# Reading a minibinder's interface with EndoA

## The starting design

The starting design is an 81-residue minibinder against the mRNA interferase EndoA. All structures and outcomes here come from a structural model, so the effects are plausible predictions that no experiment has verified.

Target sequence: MDDKAKKLARWFCVKMYLQEKHENNNFRNWFTVRGDIYTCHFGENIGDEKCGIGRPVLIVSADNINRKSGNVIVVTLSKNIKWEDPITKRKLKYDTHYVLKKSKYPQLAFDSAVQCEDIRVVSKARLGQYICSVDLATDMKQIKKRLKSALQL

Starting binder sequence: GKLEEIDRLGEEMMREVDAASARRLIEYDKAVKALLEGRGLNLSEEDKEEVREIVEESVELFRSMEYTGIERNVRYLKERV

This is the structural model for those sequences.
């Protein structure tokens, strides 16, 4: 079977699975945790066509929302870290970004910029594989500051 | 006590995931083959085996994701006891 047909087969599996998850309200009882990083399947951005593979996202919604809602609020991670000066790499280009180091979070494939301005509400059904959890005492406090900056709170 | 009940519920949810995974293997294999044929593909026996392999990989990925979610929920609930 050619590559186009194989990609279509994988997409059919993902589509059937996501439809099944959406129709089954038991997913409202799935507890996601603020500070968790998952892969996420964006509908408009399923460009890779691989089953379960998507862009990493960080859950930023409060746990009382995470407990009772079928949706979560996330921000995206990017391996493409934007520096003010790419040679020195001392200061990030955007004050709404925060870097998570692979040395601290080895489950990340790359050092990653948390893009706190890229805020999205997503269905839990779109969440794929758990990657890791951000340290709430240190990194999440810094991420909170960037979220506040992004929203002028 | 409550810790043992949380573990038992987690185990029950995992068994439900396994049962759903077994059903998905059968249903997705049939549905994918039918959808590809409906688009005008003539599936050889080799093509049908490739579809089965794709379905198996996909269902196992979904099973793994659901297991991870259950494990996280069990840990969270036990921390609150």
């Amino acid at each position: 079977m050619d590559d186009k047909a194989k990609k279509l087969a994988r997409w059919f599996c993902v589509k059937m699975y996501l439809q099944e998850k959406h129709e089954n309200n038991n997913f409202r009882n799935w507890f996601t945790v603020r500070g968790d990083i998952y892969t996420c399947h964006f509908g408009e951005n399923i460009g890779d066509e691989k089953c379960g593979i998507g862009r990493p996202v960080l859950i930023v919604s409060a746990d009382n929302i995470n407990r009772k809602s079928g949706n979560v609020i996330v921000v995206t991670l990017s391996k493409n870290i934007k520096w003010e000066d790419p040679i020195t790499k001392r200061k990030l280009k955007y004050d709404t970004h925060y870097v998570l180091k692979k040395s601290k979070y080895p489950q990340l494939a790359f050092d990653s910029a948390v893009q706190c301005e890229d805020i999205r509400v997503v269905s839990k059904a779109r969440l794929g594989q758990y990657i890791c959890s951000v340290d709430l005492a240190t990194d999440m406090k810094q991420i909170k500051k960037r979220l506040k900056s992004a929203l002028q709170l | 006590g409550k810790l043992e009940e949380i573990d038992r519920l987690g185990e029950e949810m995992m068994r439900e995931v396994d049962a759903a995974s077994a059903r998905r293997l059968i249903e997705y294999d049939k549905a994918v083959k039918a959808l590809l044929e409906g688009r005008g593909l003539n599936l050889s026996e080799e093509d049908k085996e490739e579809v089965r392999e794709i379905v198996e990989e996909s269902v196992e990925l979904f099973r793994s994701m659901e297991y991870t979610g259950i494990e996280r929920n069990v840990r969270y609930l036990k921390e609150r006891v």

The binder lays two helices against the target. The first runs along a target helix, from Leu8 and Phe12 to Tyr17 and Glu20. The second starts by the target's Met1, follows that same helix, and continues to a patch of loops and strands that includes Phe31, Asp36 and Tyr130.

Each candidate is made from, and compared with, the best design so far, called the parent. Substitutions are always in the binder.

## Tyrosine 28 to phenylalanine, glutamate 50 to asparagine

Tyr28, in the first helix, rests against the target's Cys13, Met16 and Tyr17, hydrogen bonding to Glu20 and the Tyr17 backbone. Glu50, in the second, touches the target's Met1 and bonds to its backbone.

The pair leaves predicted affinity about level, and the parent stays. Phe28 loses the hydrogen bonds and Cys13 but keeps Met16 and Tyr17, while Asn50 preserves the Met1 contacts. The ring may matter more than its hydroxyl.

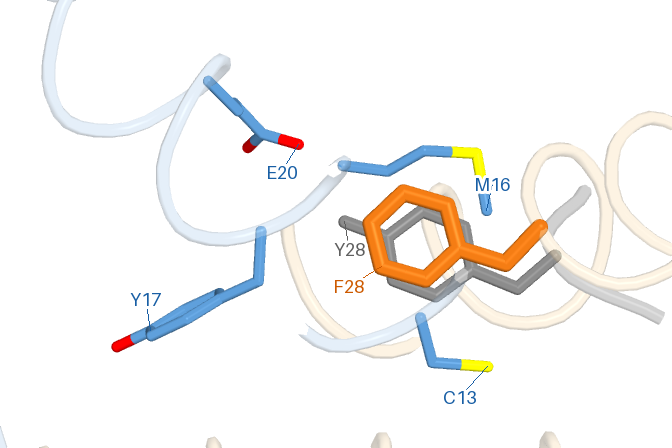
Tyrosine 28 to phenylalanine beside Cys13, Met16, Tyr17 and Glu20, with the old side chain gray, the new one orange and target residues blue. Dashes in these pictures mark polar contacts in a single prediction; some don't hold up in repeat predictions, and the text doesn't count them.

## Methionine 65 to glutamate

Met65, in the second helix, lies against the target's loop residues Gly128 and Gln129.

Of the two designs, the candidate is the better predicted binder, and it becomes the parent. Glu65 keeps those contacts and adds a hydrogen bond to the target's His41. The gain probably comes from offering this histidine a carboxylate partner.

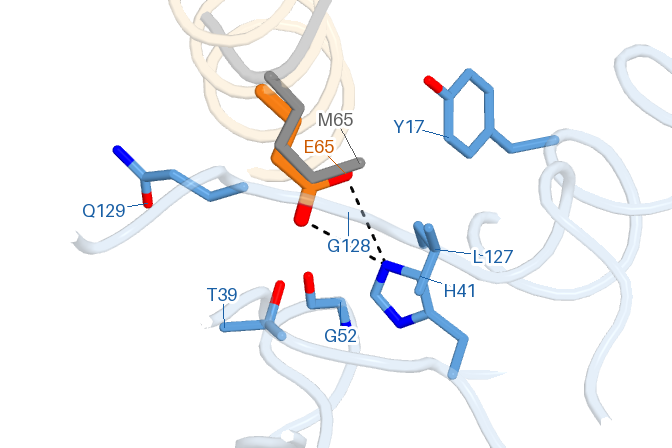
Methionine 65 to glutamate, with the target's His41, Gly128 and Gln129.

## Valine 32 to alanine, arginine 39 to histidine

Both sit in the first helix, Val32 against the target's Ala9 and Phe12, and Arg39 against Leu8.

After these substitutions, the binder is expected to hold on about as tightly as the parent, which is retained. Ala32 only grazes Phe12, and His39 still meets Leu8. The binder's Leu35 and Leu36 pick up nearby contacts, perhaps compensating for the smaller alanine.

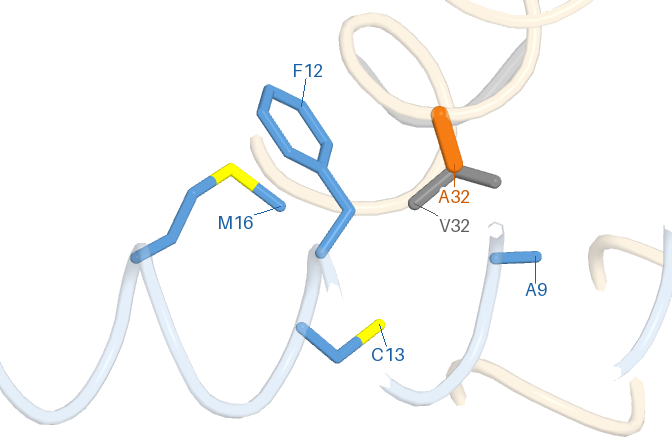
Valine 32 to alanine, with the target's Ala9 and Phe12.

## Leucine 36 to alanine, arginine 75 to leucine

Leu36, in the first helix, contacts the target's Leu8 and Phe12. Arg75, late in the second, just brushes Tyr130.

The candidate roughly keeps its predicted affinity and is not carried forward. Neither new side chain makes a lasting target contact, which suggests that the originals contribute little in this parent.

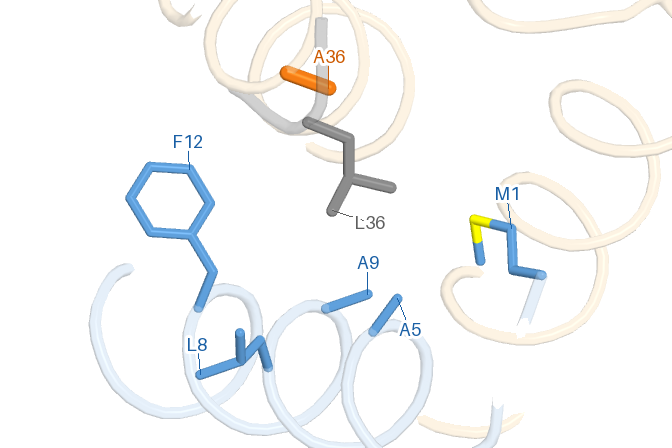
Leucine 36 to alanine, with the target's Met1, Ala5, Leu8 and Phe12.

## Threonine 68 to serine

Thr68, in the second helix, sits against the target's Gln129 and Tyr130.

This substitution brings a gain in predicted affinity, and the candidate becomes the parent. Ser68 hydrogen bonds to Gln129 and the Tyr130 backbone. Both amino acids carry a hydroxyl, but without threonine's methyl group it can probably turn toward the loop more easily.

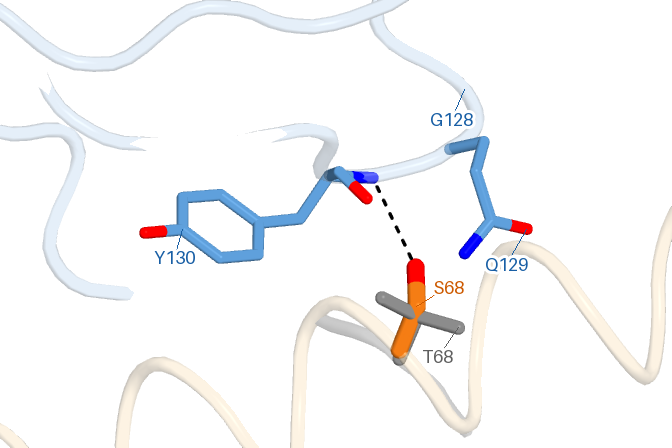
Threonine 68 to serine, with the target's Gly128, Gln129 and Tyr130.

## Lysine 30 to proline

Lys30 lies within the first helix and has no persistent contact with the target.

Between parent and candidate, the model favors the parent as a binder, so Lys30 stays. Pro30 also makes no contact, yet the binder's Leu61 loses the target's Gly52, and Glu66 loses its hydrogen bond to Tyr17. Proline cannot donate a backbone hydrogen bond, so it may distort the helix that positions other residues.

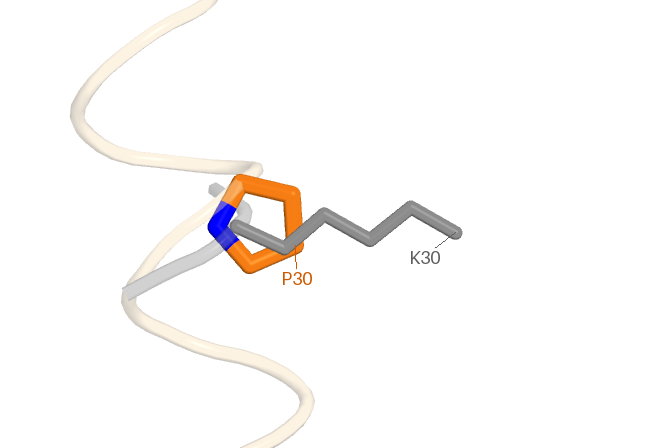
Lysine 30 to proline, with no target residue close enough to be drawn.

## Arginine 24 to lysine

Arg24, in the first helix, lies against the target's Tyr17 and forms a salt bridge with Glu20.

With lysine, the modelled grip is looser than the parent's, and the substitution is dropped. Lys24 keeps both interactions, so its own contacts do not explain the loss, though some shift elsewhere. Arginine's flat guanidinium group may fit between ring and carboxylate better than an amine does.

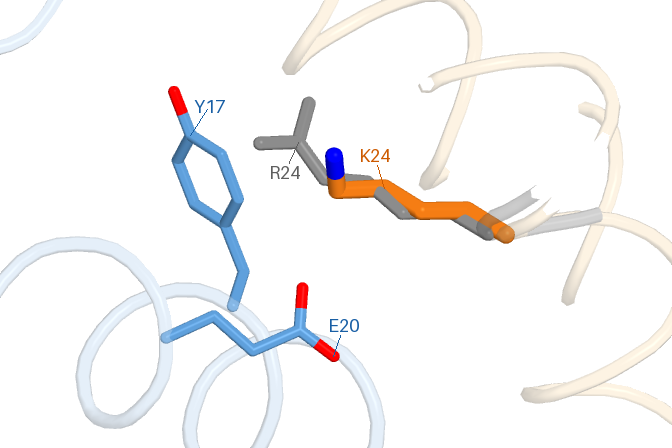
Arginine 24 to lysine, with the target's Tyr17 and Glu20.

## Valine 32 to alanine, leucine 61 to glutamine

In this parent, Val32 touches the target's Ala9, while Leu61, in the second helix, touches the loop residue Gly52.

The candidate gains predicted affinity, and both substitutions are carried forward. Ala32 again only grazes Phe12, while Gln61 hydrogen bonds to the Gly52 backbone. An exposed loop backbone plausibly suits an amide better than a hydrocarbon, but glutamine is never tested alone, so the gain belongs to the pair.

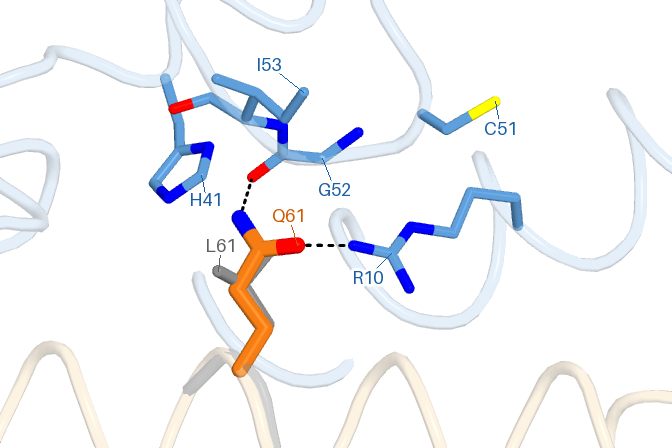
Leucine 61 to glutamine, with the target's Cys51, Gly52 and Ile53.

## Glycine 69 to isoleucine, asparagine 73 to glutamine

These positions are about one turn apart on the second helix. Gly69 scarcely reaches the target's Trp30 and Tyr38. Asn73 contacts Trp30 and Phe31 and bonds to the Phe31 backbone.

Together they raise predicted affinity, giving a new parent. Ile69 and Gln73 both rest on Trp30, although position 73 gives up Phe31. The binder's Gln61 also gains Ile53, and Arg75 settles against Tyr130. Covering the tryptophan probably helps, as may removing a flexible glycine from the helix, but the substitutions' shares cannot be separated.

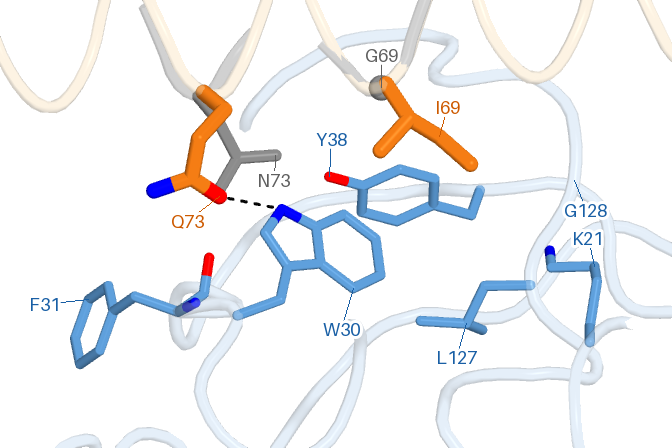
Glycine 69 to isoleucine and asparagine 73 to glutamine, with the target's Trp30, Phe31 and Tyr38.

## Glutamate 65 to lysine

Glu65 hydrogen bonds to the target's His41 and lies against it, Gly128 and Gln129.

Of the two, the parent is by far the better predicted binder, and it stays. Lys65 leaves His41 for Tyr17, Trp30, Leu127 and Gly128, bonding to the backbone of Ala125 and Leu127. The binder's Gln61 loses Gly52 and Ile53, and its Glu57 loses a salt bridge to Arg10. The new contacts apparently cannot replace the arrangement that glutamate supports.

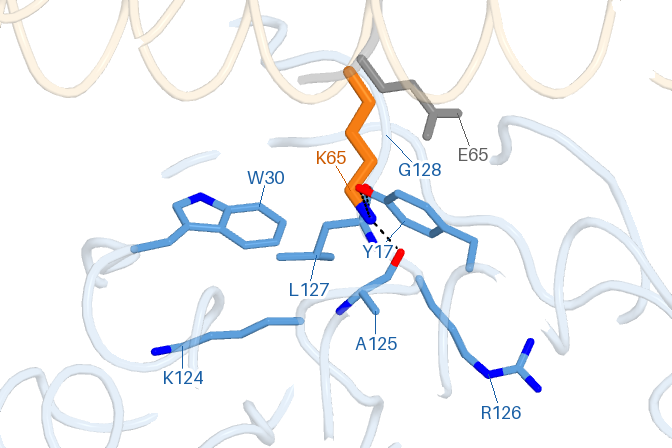
Glutamate 65 to lysine, with the target's Tyr17, Trp30, Ala125, Leu127 and Gly128.

## Arginine 24 to alanine, arginine 39 to glutamate

Arg24 engages the target's Tyr17 and Glu20, and Arg39 touches Leu8.

After both substitutions, the binder is predicted to hold more loosely, so the parent is kept. Ala24 is out of contact, Glu39 hardly reaches Leu8, and the salt bridges from the binder's Arg23 and Glu57 disappear. Losing Arg24 is a plausible cause, given the lysine result, but Glu39 may contribute.

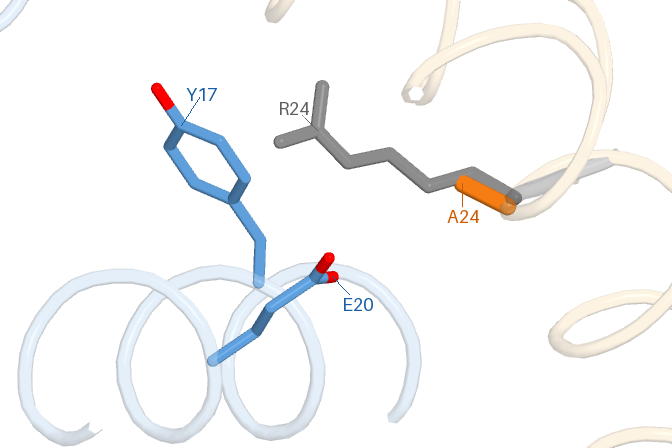
Arginine 24 to alanine, with the target's Tyr17 and Glu20.

## Arginine 24 to phenylalanine

The parent's Arg24 combines packing against the target's Tyr17 with a salt bridge to Glu20.

The candidate loses predicted affinity and is set aside. Phe24 touches both residues but cannot form the bridge, and the binder's Tyr28 loses its hydrogen bond to Glu20. Since lysine also falls short, this site seems to favor arginine's combination of flat shape and positive charge.

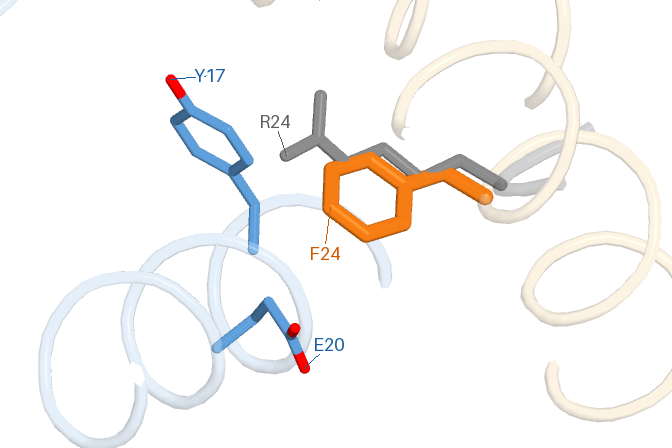
Arginine 24 to phenylalanine, with the target's Tyr17 and Glu20.

## Glutamate 65 to methionine, glutamine 73 to asparagine

Both substitutions restore starting residues. Glu65 contacts the target's His41, Gly128 and Gln129, while Gln73 rests on Trp30.

The result is a drop in predicted affinity, and the parent remains. Met65 touches Tyr17, Gly128 and Gln129 but not His41, and Asn73 trades Trp30 for Phe31. As with Lys65, the binder's Glu57 and Gln61 lose their partners. This fits the earlier evidence for Glu65, though Asn73 may share responsibility.

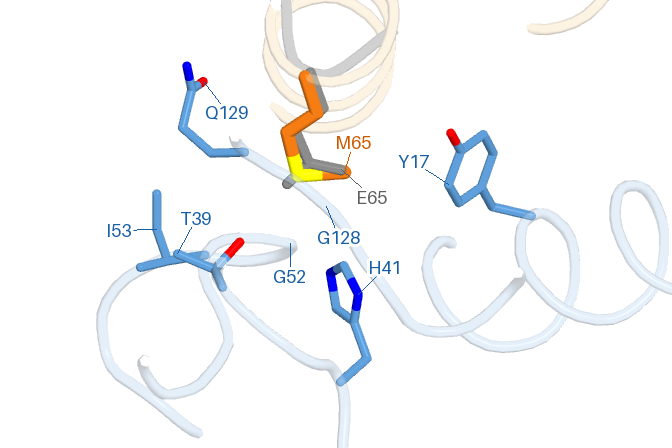
Glutamate 65 to methionine, with the target's Tyr17, His41, Gly128 and Gln129.

## Leucine 36 to lysine, aspartate 47 to tyrosine

Leu36 now contacts the target's Met1, Ala5 and Leu8. Asp47, early in the second helix, touches Met1 and bonds to its backbone.

The parent is the stronger predicted binder of the two and is retained. Lys36 has no stable contact, Tyr47 touches Met1 without the hydrogen bond, and the binder's Leu35 and Arg39 leave Leu8. Alanine at 36 is tolerated in an earlier candidate, so the cost may lie in placing a charge by this nonpolar patch, in changing Asp47, or in both.

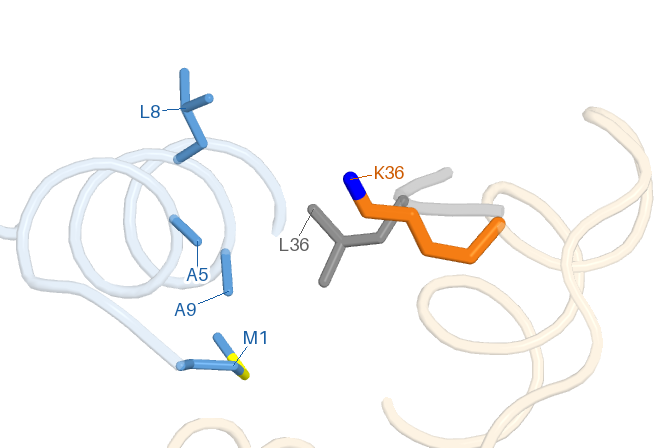
Leucine 36 to lysine, with the target's Met1, Ala5 and Leu8.

## Arginine 23 to glutamate

Arg23, in the first helix, forms a salt bridge with the target's Glu20.

After this charge reversal, the computed hold is about as tight as before, and the parent stays. Glu23 makes no lasting contact. The bridge seems dispensable, perhaps because the binder's Arg24 already pairs with Glu20.

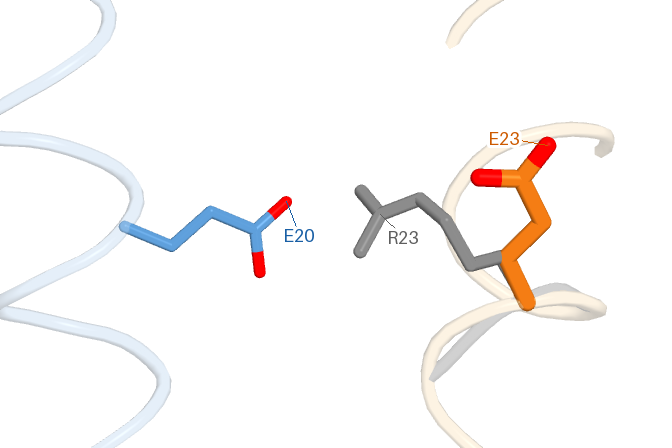
Arginine 23 to glutamate, with the target's Glu20.

## Glutamate 50 to lysine

Glu50 touches the target's Met1 and hydrogen bonds to its backbone.

The candidate keeps about the same predicted affinity and does not replace the parent. Lys50 loses the hydrogen bond and lies against Met1 and the like-charged Lys6. Water may screen the repulsion at this end of the interface, where asparagine is also tolerated.

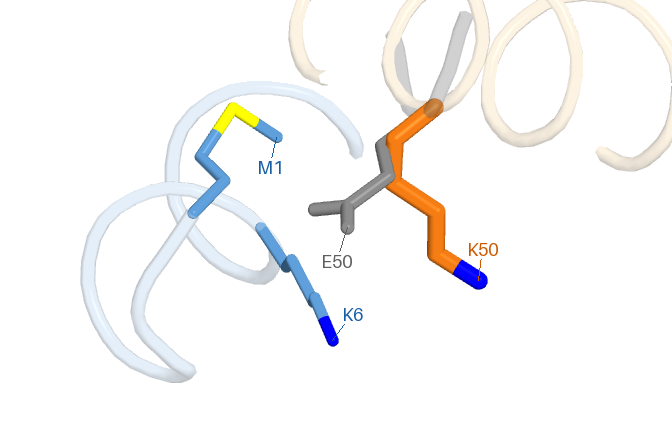
Glutamate 50 to lysine, with the target's Met1 and Lys6.

## Isoleucine 69 to glycine, arginine 72 to histidine

Ile69 rests on the target's Trp30. One turn along, Arg72 forms a salt bridge with Asp36 and lies against Tyr130.

The pair causes a large loss of predicted affinity, and the parent is kept. Gly69 has no steady partner. His72 still touches Asp36 and Tyr130, but a hydrogen bond replaces the salt bridge, and the binder's Gln61 and Arg75 lose Ile53 and Tyr130 respectively. Uncovering Trp30 and removing the charge pair probably both cost something, though neither is isolated.

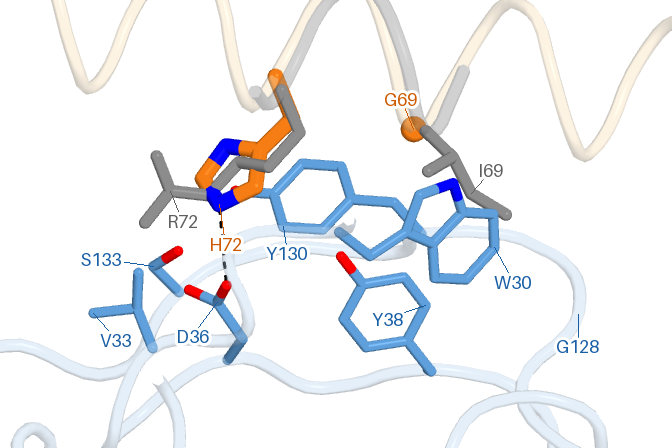
Isoleucine 69 to glycine and arginine 72 to histidine, with the target's Trp30, Asp36 and Tyr130.

## The resulting design

The best design carries Ala32, Gln61, Glu65, Ser68, Ile69 and Gln73. It is predicted to bind far better than the starting design, and its modelled interface is confident.

Final binder sequence: GKLEEIDRLGEEMMREVDAASARRLIEYDKAAKALLEGRGLNLSEEDKEEVREIVEESVEQFRSEEYSIIERQVRYLKERV

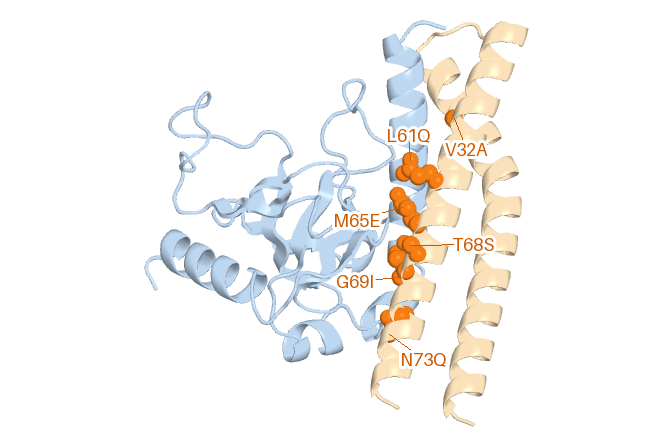
The whole final complex, with the target pale blue, the binder pale orange and side chains that differ from the start as orange spheres.

## What EndoA wants from a binder

The predictions favor a second helix matched closely to the target's loops. The clearest preferences are glutamate at binder position 65, facing His41, and a small hydroxyl side chain at 68, facing Gln129 and Tyr130. Evidence from paired substitutions supports an amide at 61 for the Gly52 backbone, isoleucine at 69 with glutamine at 73 to cover Trp30, and arginine at 72 for Asp36.

On the first helix, they favor arginine at 24, against Tyr17 and Glu20, and accept tyrosine or phenylalanine at 28. The binder's Ile54, Val55 and Phe62 supply nonpolar packing along the target helix, but are never varied. Positions 23, 32 and 50 appear tolerant.

The predictions argue against proline within the first helix, lysine or phenylalanine at 24, and lysine at 36 combined with tyrosine at 47. They argue most strongly against lysine at 65, and against glycine at 69 combined with histidine at 72.